Designing a minibinder against a FecR family protein

This site on a FecR family protein from Hyphomicrobiales poses a problem of mixed chemistry. Its strands and loops set acidic and basic side chains close to aromatic and aliphatic ones, so a binder has to cover nonpolar surface without stranding charges away from water.

The target sequence: MDTIGIGHVTRRRVVGLAGGLLAAGVAGSARANENDEPVGVVGDAEGAAFARRQSTRRLEVRSSILLGDLVWTAARSRAALDLDGGTRINLGPKARLRIDRFVAAAGGTLELGEGALVFDRPDDLPKLDLQVRTTFGLIGVRGTRFFAGPSRGSFGVFVARGSVRVYTGGAERVLEAGDGVDIPARFARPSPVKKWGAARVDEAFASVLG

The starting binder, of 70 residues: EIKLEDFSEEKAEEYLDELRNSKNPEETYEKIFEEIREYNKKFFLNKKFKELKDKLDIEMYAVAGELAEQ

In silico complex, binder last:
Amino acid sequence: MDTIGIGHVTRRRVVGLAGGLLAAGVAGSARANENDEPVGVVGDAEGAAFARRQSTRRLEVRSSILLGDLVWTAARSRAALDLDGGTRINLGPKARLRIDRFVAAAGGTLELGEGALVFDRPDDLPKLDLQVRTTFGLIGVRGTRFFAGPSRGSFGVFVARGSVRVYTGGAERVLEAGDGVDIPARFARPSPVKKWGAARVDEAFASVLG
Amino acid sequence: EIKLEDFSEEKAEEYLDELRNSKNPEETYEKIFEEIREYNKKFFLNKKFKELKDKLDIEMYAVAGELAEQ
Repeated sequence: MDTIGIGHVTRRRVVGLAGGLLAAGVAGSARANENDEPVGVVGDAEGAAFARRQSTRRLEVRSSILLGDLVWTAARSRAALDLDGGTRINLGPKARLRIDRFVAAAGGTLELGEGALVFDRPDDLPKLDLQVRTTFGLIGVRGTRFFAGPSRGSFGVFVARGSVRVYTGGAERVLEAGDGVDIPARFARPSPVKKWGAARVDEAFASVLG
Repeated sequence: EIKLEDFSEEKAEEYLDELRNSKNPEETYEKIFEEIREYNKKFFLNKKFKELKDKLDIEMYAVAGELAEQ
């Protein structure tokens, strides 16, 4: 009997709490689902944004983002996700992003199923080993600011700062600051790398950021 | 339950063959990725797993691209 493990309250067990008597940790009791692992929070939201693992929940500023969430935005809606460890992902309208795997100090895998995002990780933070999987291609990311999503009739990837690698159609492209590519169809080879003009860059970022 | 040793080079080649022989490459790709996702949940930080997974991901995009051109 004494050697039998006793269940432990491992998370903040705070449901319905006001007044923080158990201020020791707060967030502690998001134990409604034992596998809920928070990996970030919503830093900003405009319009309607949602997340789902088993059931759908509406996201608001300060809502938790959980490992495995499918996050999406409605028409004319936007969301900013602040992942633990300093990475921000902005989602434009009608975007769908799954947080497939994320470890704040190491990286992970994100899946962009629809729409566009802007990814930003400041230069002064440790590099991550992160991949953004899309139906158009695989984007390898370490510490960058970049856009990925529909642009000018194709799926565009543009780097504002740092570098990324884009893999699809049996080809690899290395993009550095100012560079972009177009992927015209699912799994197609990317275009050659080109500098995007300022008007296209502004349009792409505004489509996500507003 | 899934184990790290089950995600081997032989398994990766089986996935690629499955995709190459598929009548519906997009559906087959997604099915394979679902299986890989389960390994990734448990073994993301393992260096050997990550190297093999990254290589397999790239090869799957190449195979899917070849099939889409047909």

All structures and effects described here come from computational predictions assessed at the interface, not from measurement.

At the start, the binder's helix 2 faces the target's charged D100, E111 and R133, and the following loop reaches target R101 and V103. Helix 3 runs past target D129 and Q131 toward L138 and F187. Each mutant is made from the running best, initially this design, and compared with it.

The first mutant combines N40→Y and Y61→H, and predicted binding is weaker. On helix 2, Y40 gains packing against target R101 and a hydrogen bond to T109. On helix 3, H61 keeps the tyrosine's packing partners but loses its hydrogen bonds to the target backbone at T134 and G137, a loss that may outweigh the gain.

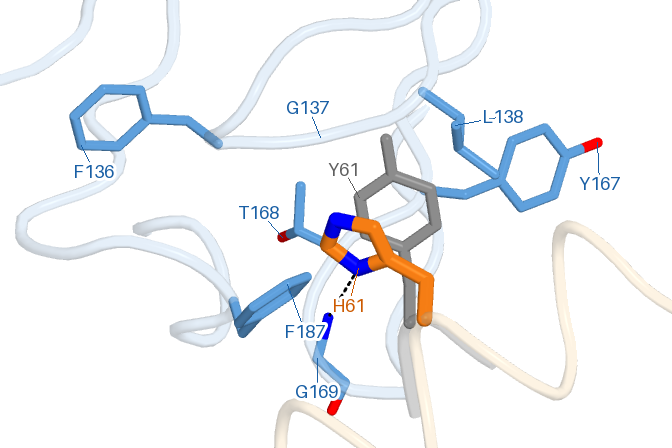
Y61→H, with the old side chain gray, the new one orange, and target residues including G137, L138 and F187 blue. The close-ups each come from a single predicted structure, whose polar contacts are dashed; the text follows the consensus of the predictions, so the two can differ.

E30→Q with F33→M makes predicted binding much weaker. Originally, these helix 2 residues both engage target R133, E30 through a salt bridge and F33 by lying against it and E111. The mutant cannot be placed reliably, so its contacts are unknown.

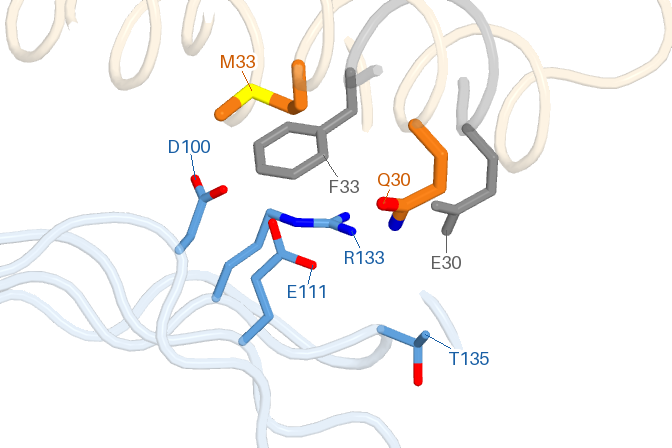
E30→Q and F33→M, overlaid on the earlier pose beside target E111 and R133.

With K50→R on helix 3, predicted binding is essentially unchanged. Either positive side chain forms the salt bridge to target D129, suggesting that charge matters more than shape here. The running best keeps its lysine.

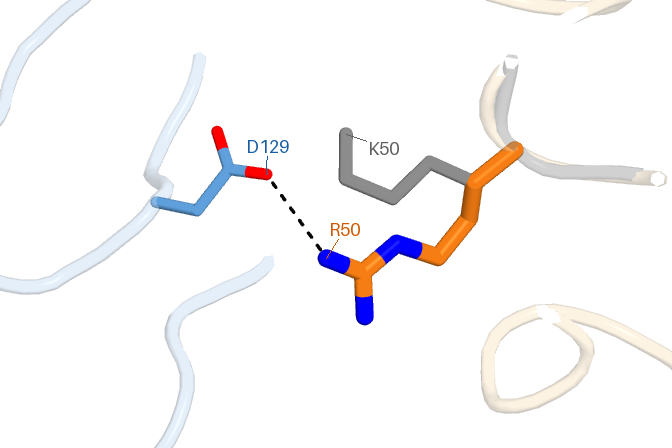
K50→R beside target D129, with the old binder overlaid on the new pose.

Predicted binding is weaker for F33→A with A62→G. Alanine gives up the ring's contacts with target E111 and R133, and binder Y29 and E30 lose their respective packing and salt bridge with R133. Position 62 only grazes the target either way, though glycine could loosen helix 3.

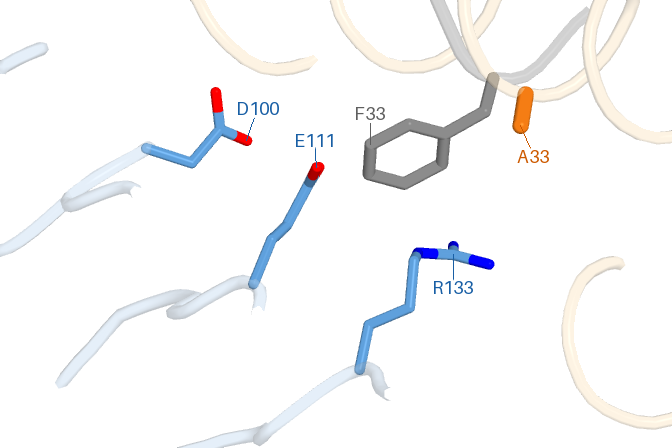
F33→A beside target D100, E111 and R133.

Pairing F33→L with A64→L gives much weaker predicted binding. Leucine replaces the flat ring against target R133 and adds bulk on helix 3, where alanine meets target F187. Either could spoil the fit, but there is no dependable pose to inspect.

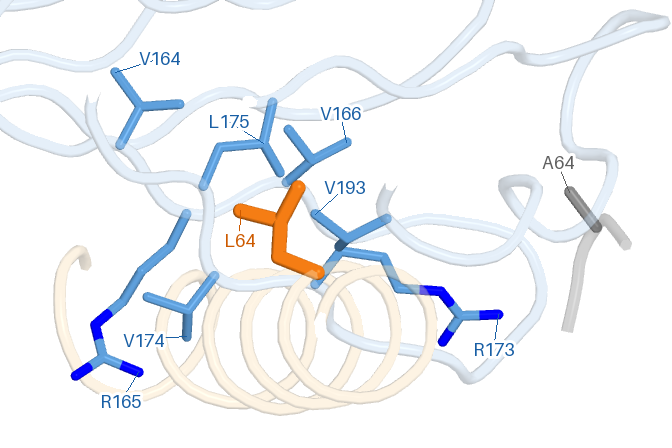
A64→L overlaid on the earlier pose, with target residues including V164, R165 and V166.

N40→E alone weakens predicted binding. Where asparagine hardly reaches the target, glutamate rests against R101 and hydrogen-bonds to T109. However, binder R37 loses its salt bridge to target E111, and binder E30 now lies near that acid. The local gain may come at the expense of the wider charge network.

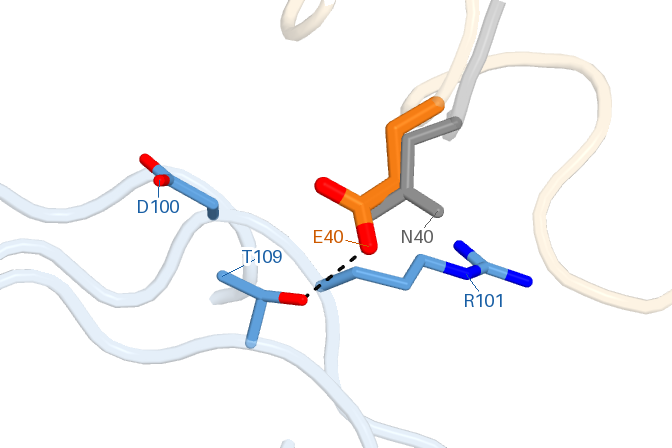
N40→E beside target D100, R101 and T109.

For R37→W with D54→H, predicted binding is weaker. Tryptophan on helix 2 still touches target D100 but cannot replace arginine's salt bridges to D100 and E111. On helix 3, H54 keeps the hydrogen bond to target Q131 and adds packing with Y167, so the missing positive charge seems the likelier cause.

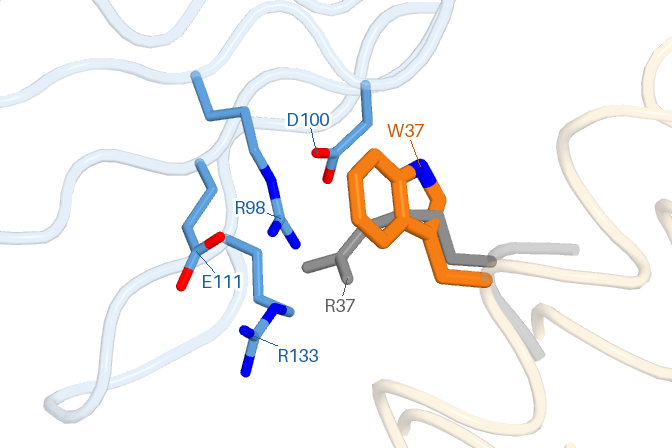
R37→W among target R98, D100, E111 and R133.

E30→Q together with F44→V weakens predicted binding. Glutamine gives up the salt bridge to target R133, which pairs with binder D57 instead. In the loop, valine still meets target R101 and V103 but no longer reaches G108. The two costs cannot be separated.

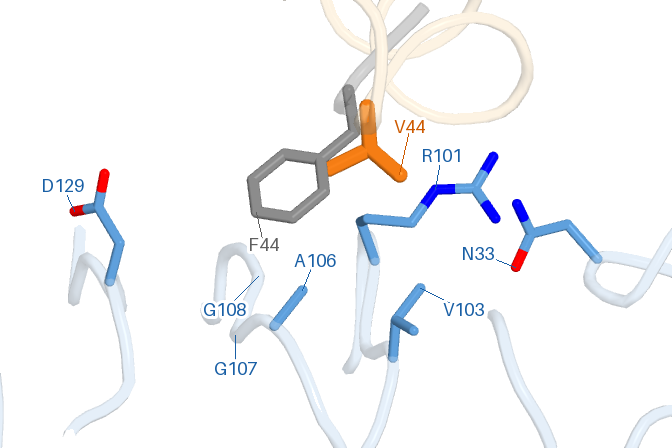
F44→V with target residues including R101, V103 and G108.

When F33→L is combined with D54→E, predicted binding is much weaker. The ring against target R133 is gone, the acid that hydrogen-bonded to target Q131 is longer, and no trustworthy pose emerges. Both mutants carrying L33 fare this way, which casts suspicion on it without isolating it.

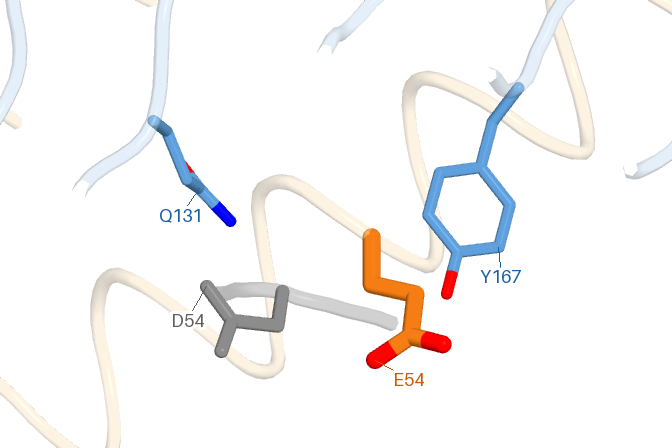
D54→E overlaid on the earlier pose beside target Q131 and Y167.

R37→P with G65→T greatly weakens predicted binding. Proline removes the charge that pairs with target D100 and E111 and probably distorts helix 2, while threonine adds a branched side chain near target F187. The binder's placement is too uncertain to check either effect.

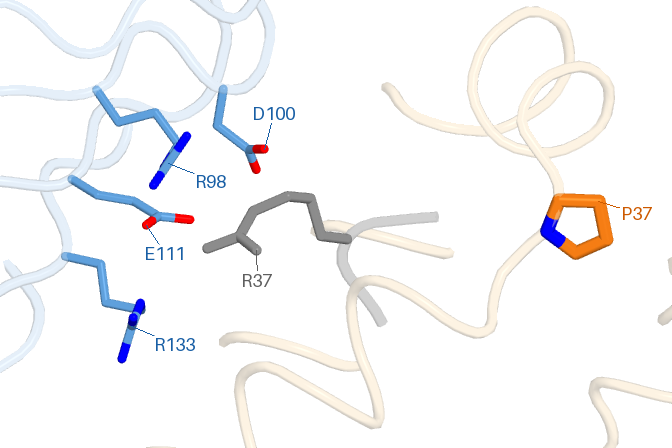
R37→P overlaid on the earlier pose among target R98, D100, E111 and R133.

The mutant carrying Y29→E and Y61→R has much weaker predicted binding. Both tyrosines, one from each contacting helix, ordinarily lean on target F187. Charged replacements presumably suit that nonpolar surface poorly, although the mutant yields no reliable pose.

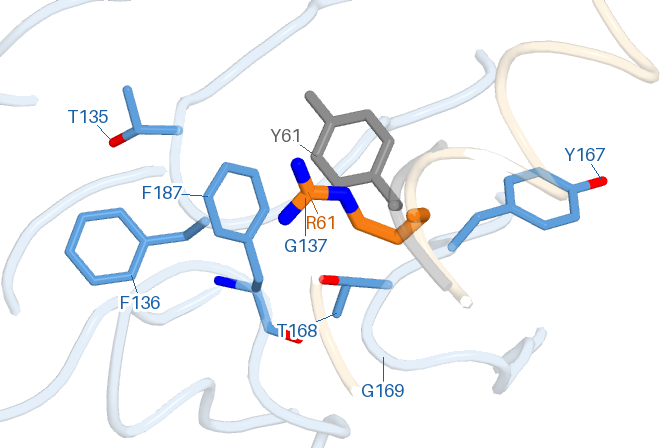
Y61→R overlaid on the earlier pose near target G137, T168 and F187.

Y29→M alone makes predicted binding much stronger. Methionine keeps the contact with target F187 while giving up tyrosine's hydrogen bond and packing with R133. Binder E26 also comes to rest against F187, although binder F33 leaves target E111 and binder E30 approaches that acid. A flexible nonpolar chain may seat helix 2 better, but the contacts do not fully explain so large a gain. This mutant becomes the running best.

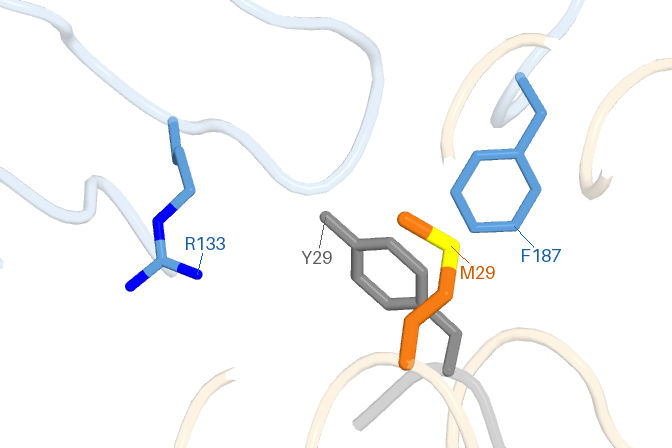
Y29→M beside target R133 and F187.

On that background, K53→S weakens predicted binding. The short serine on helix 3 loses lysine's hydrogen bond to target Q131, and the binder shifts. Its loop gains backbone hydrogen bonds with target R101, but binder N40 and D54 lose their bonds to target T109 and Q131. Lysine may help hold the binder in register.

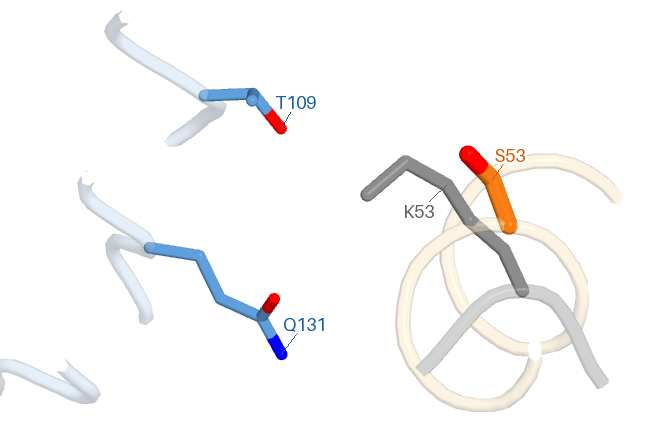
K53→S with target T109 and Q131.

Predicted binding is much weaker with G65→L. Glycine only skims target G169 and F187, whereas leucine presses against G169 and R189, and binder Y61 loses its packing with target T168. The added bulk plausibly props helix 3 away from the surface.

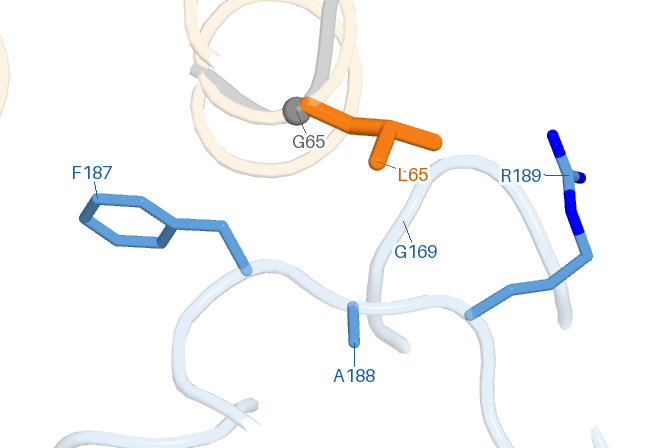
G65→L near target G169, F187 and R189, with the old binder overlaid on the new pose.

I2→V with D54→L gives stronger predicted binding. Leucine forfeits the hydrogen bond to target Q131 and only brushes the surface, but it removes a negative charge near target D129. Binder Y61 gains contact with target F136, and binder K50 loses packing with D129 while keeping their salt bridge. Position 2, in a loop, makes no lasting target contact, so relief of repulsion is the likelier explanation, though it is not isolated. Both mutations join M29 in the running best.

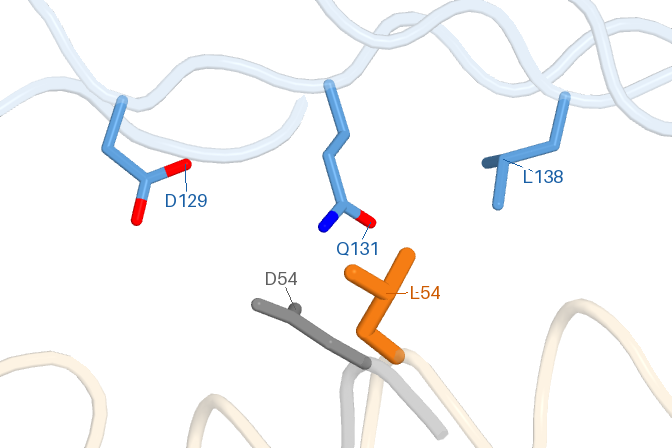
D54→L beside target D129, Q131 and L138.

Adding D57→E and Y61→H leaves predicted binding much weaker. On helix 3, E57 reaches a salt bridge with target R133, where aspartate made little target contact. H61, however, loses the hydrogen bond to the target's T134 backbone and the packing with F136, G137 and T168. As in the earlier histidine mutant, the shorter ring seems unable to do tyrosine's job.

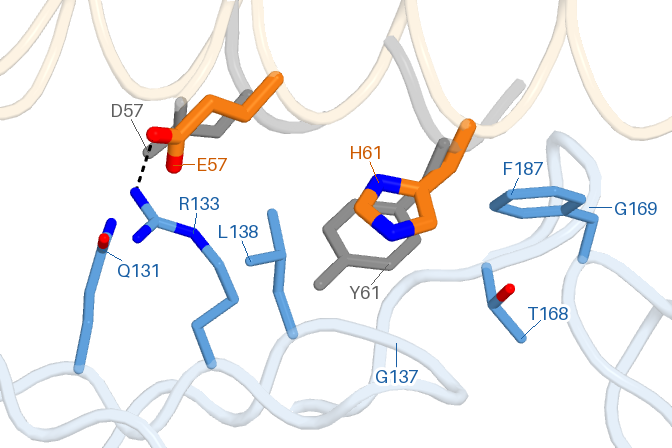
D57→E and Y61→H with target residues including R133, L138 and F187.

The best design overall carries I2→V, Y29→M and D54→L. Its interface is confidently modelled, and its predicted binding is much stronger than the starting binder's.

Its sequence: EVKLEDFSEEKAEEYLDELRNSKNPEETMEKIFEEIREYNKKFFLNKKFKELKLKLDIEMYAVAGELAEQ

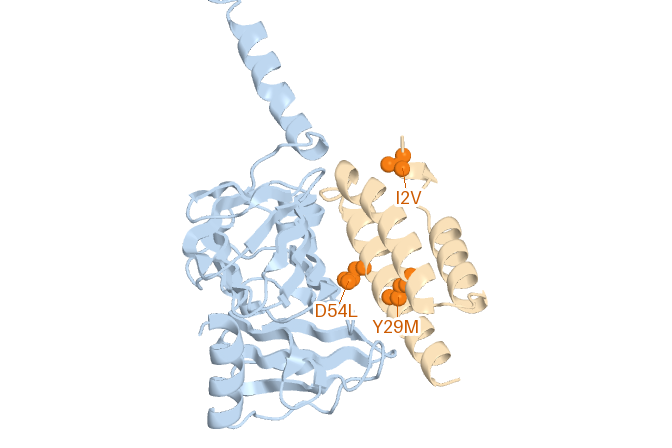
The final complex, with the target pale blue, the binder pale orange, and side chains that differ from the start as orange spheres.

The predictions favor a binder that surrounds target F187 with close, uncrowded packing. Methionine at binder position 29 is the best-supported choice, accompanied by A64 and by E26, which also pairs with target R186. Position 61 appears to want tyrosine, whose ring covers target F136 through L138 while its hydroxyl can reach the backbone. Position 65 does far better as glycine than as leucine.

Across the charged strands, the predictions favor binder R37 against target D100 and E111, lysine or arginine at 50 against target D129, lysine at 53, and probably an uncharged leucine at 54. Binder F33 on target R133 and binder F44 on target R101 look worth keeping, though neither is mutated alone, and binder I58 on target Y167 is untested. The changes to avoid appear to be charges in place of the side chains at 29 and 61, proline in helix 2, and new contacts that disturb existing ones, as with E40 and L65.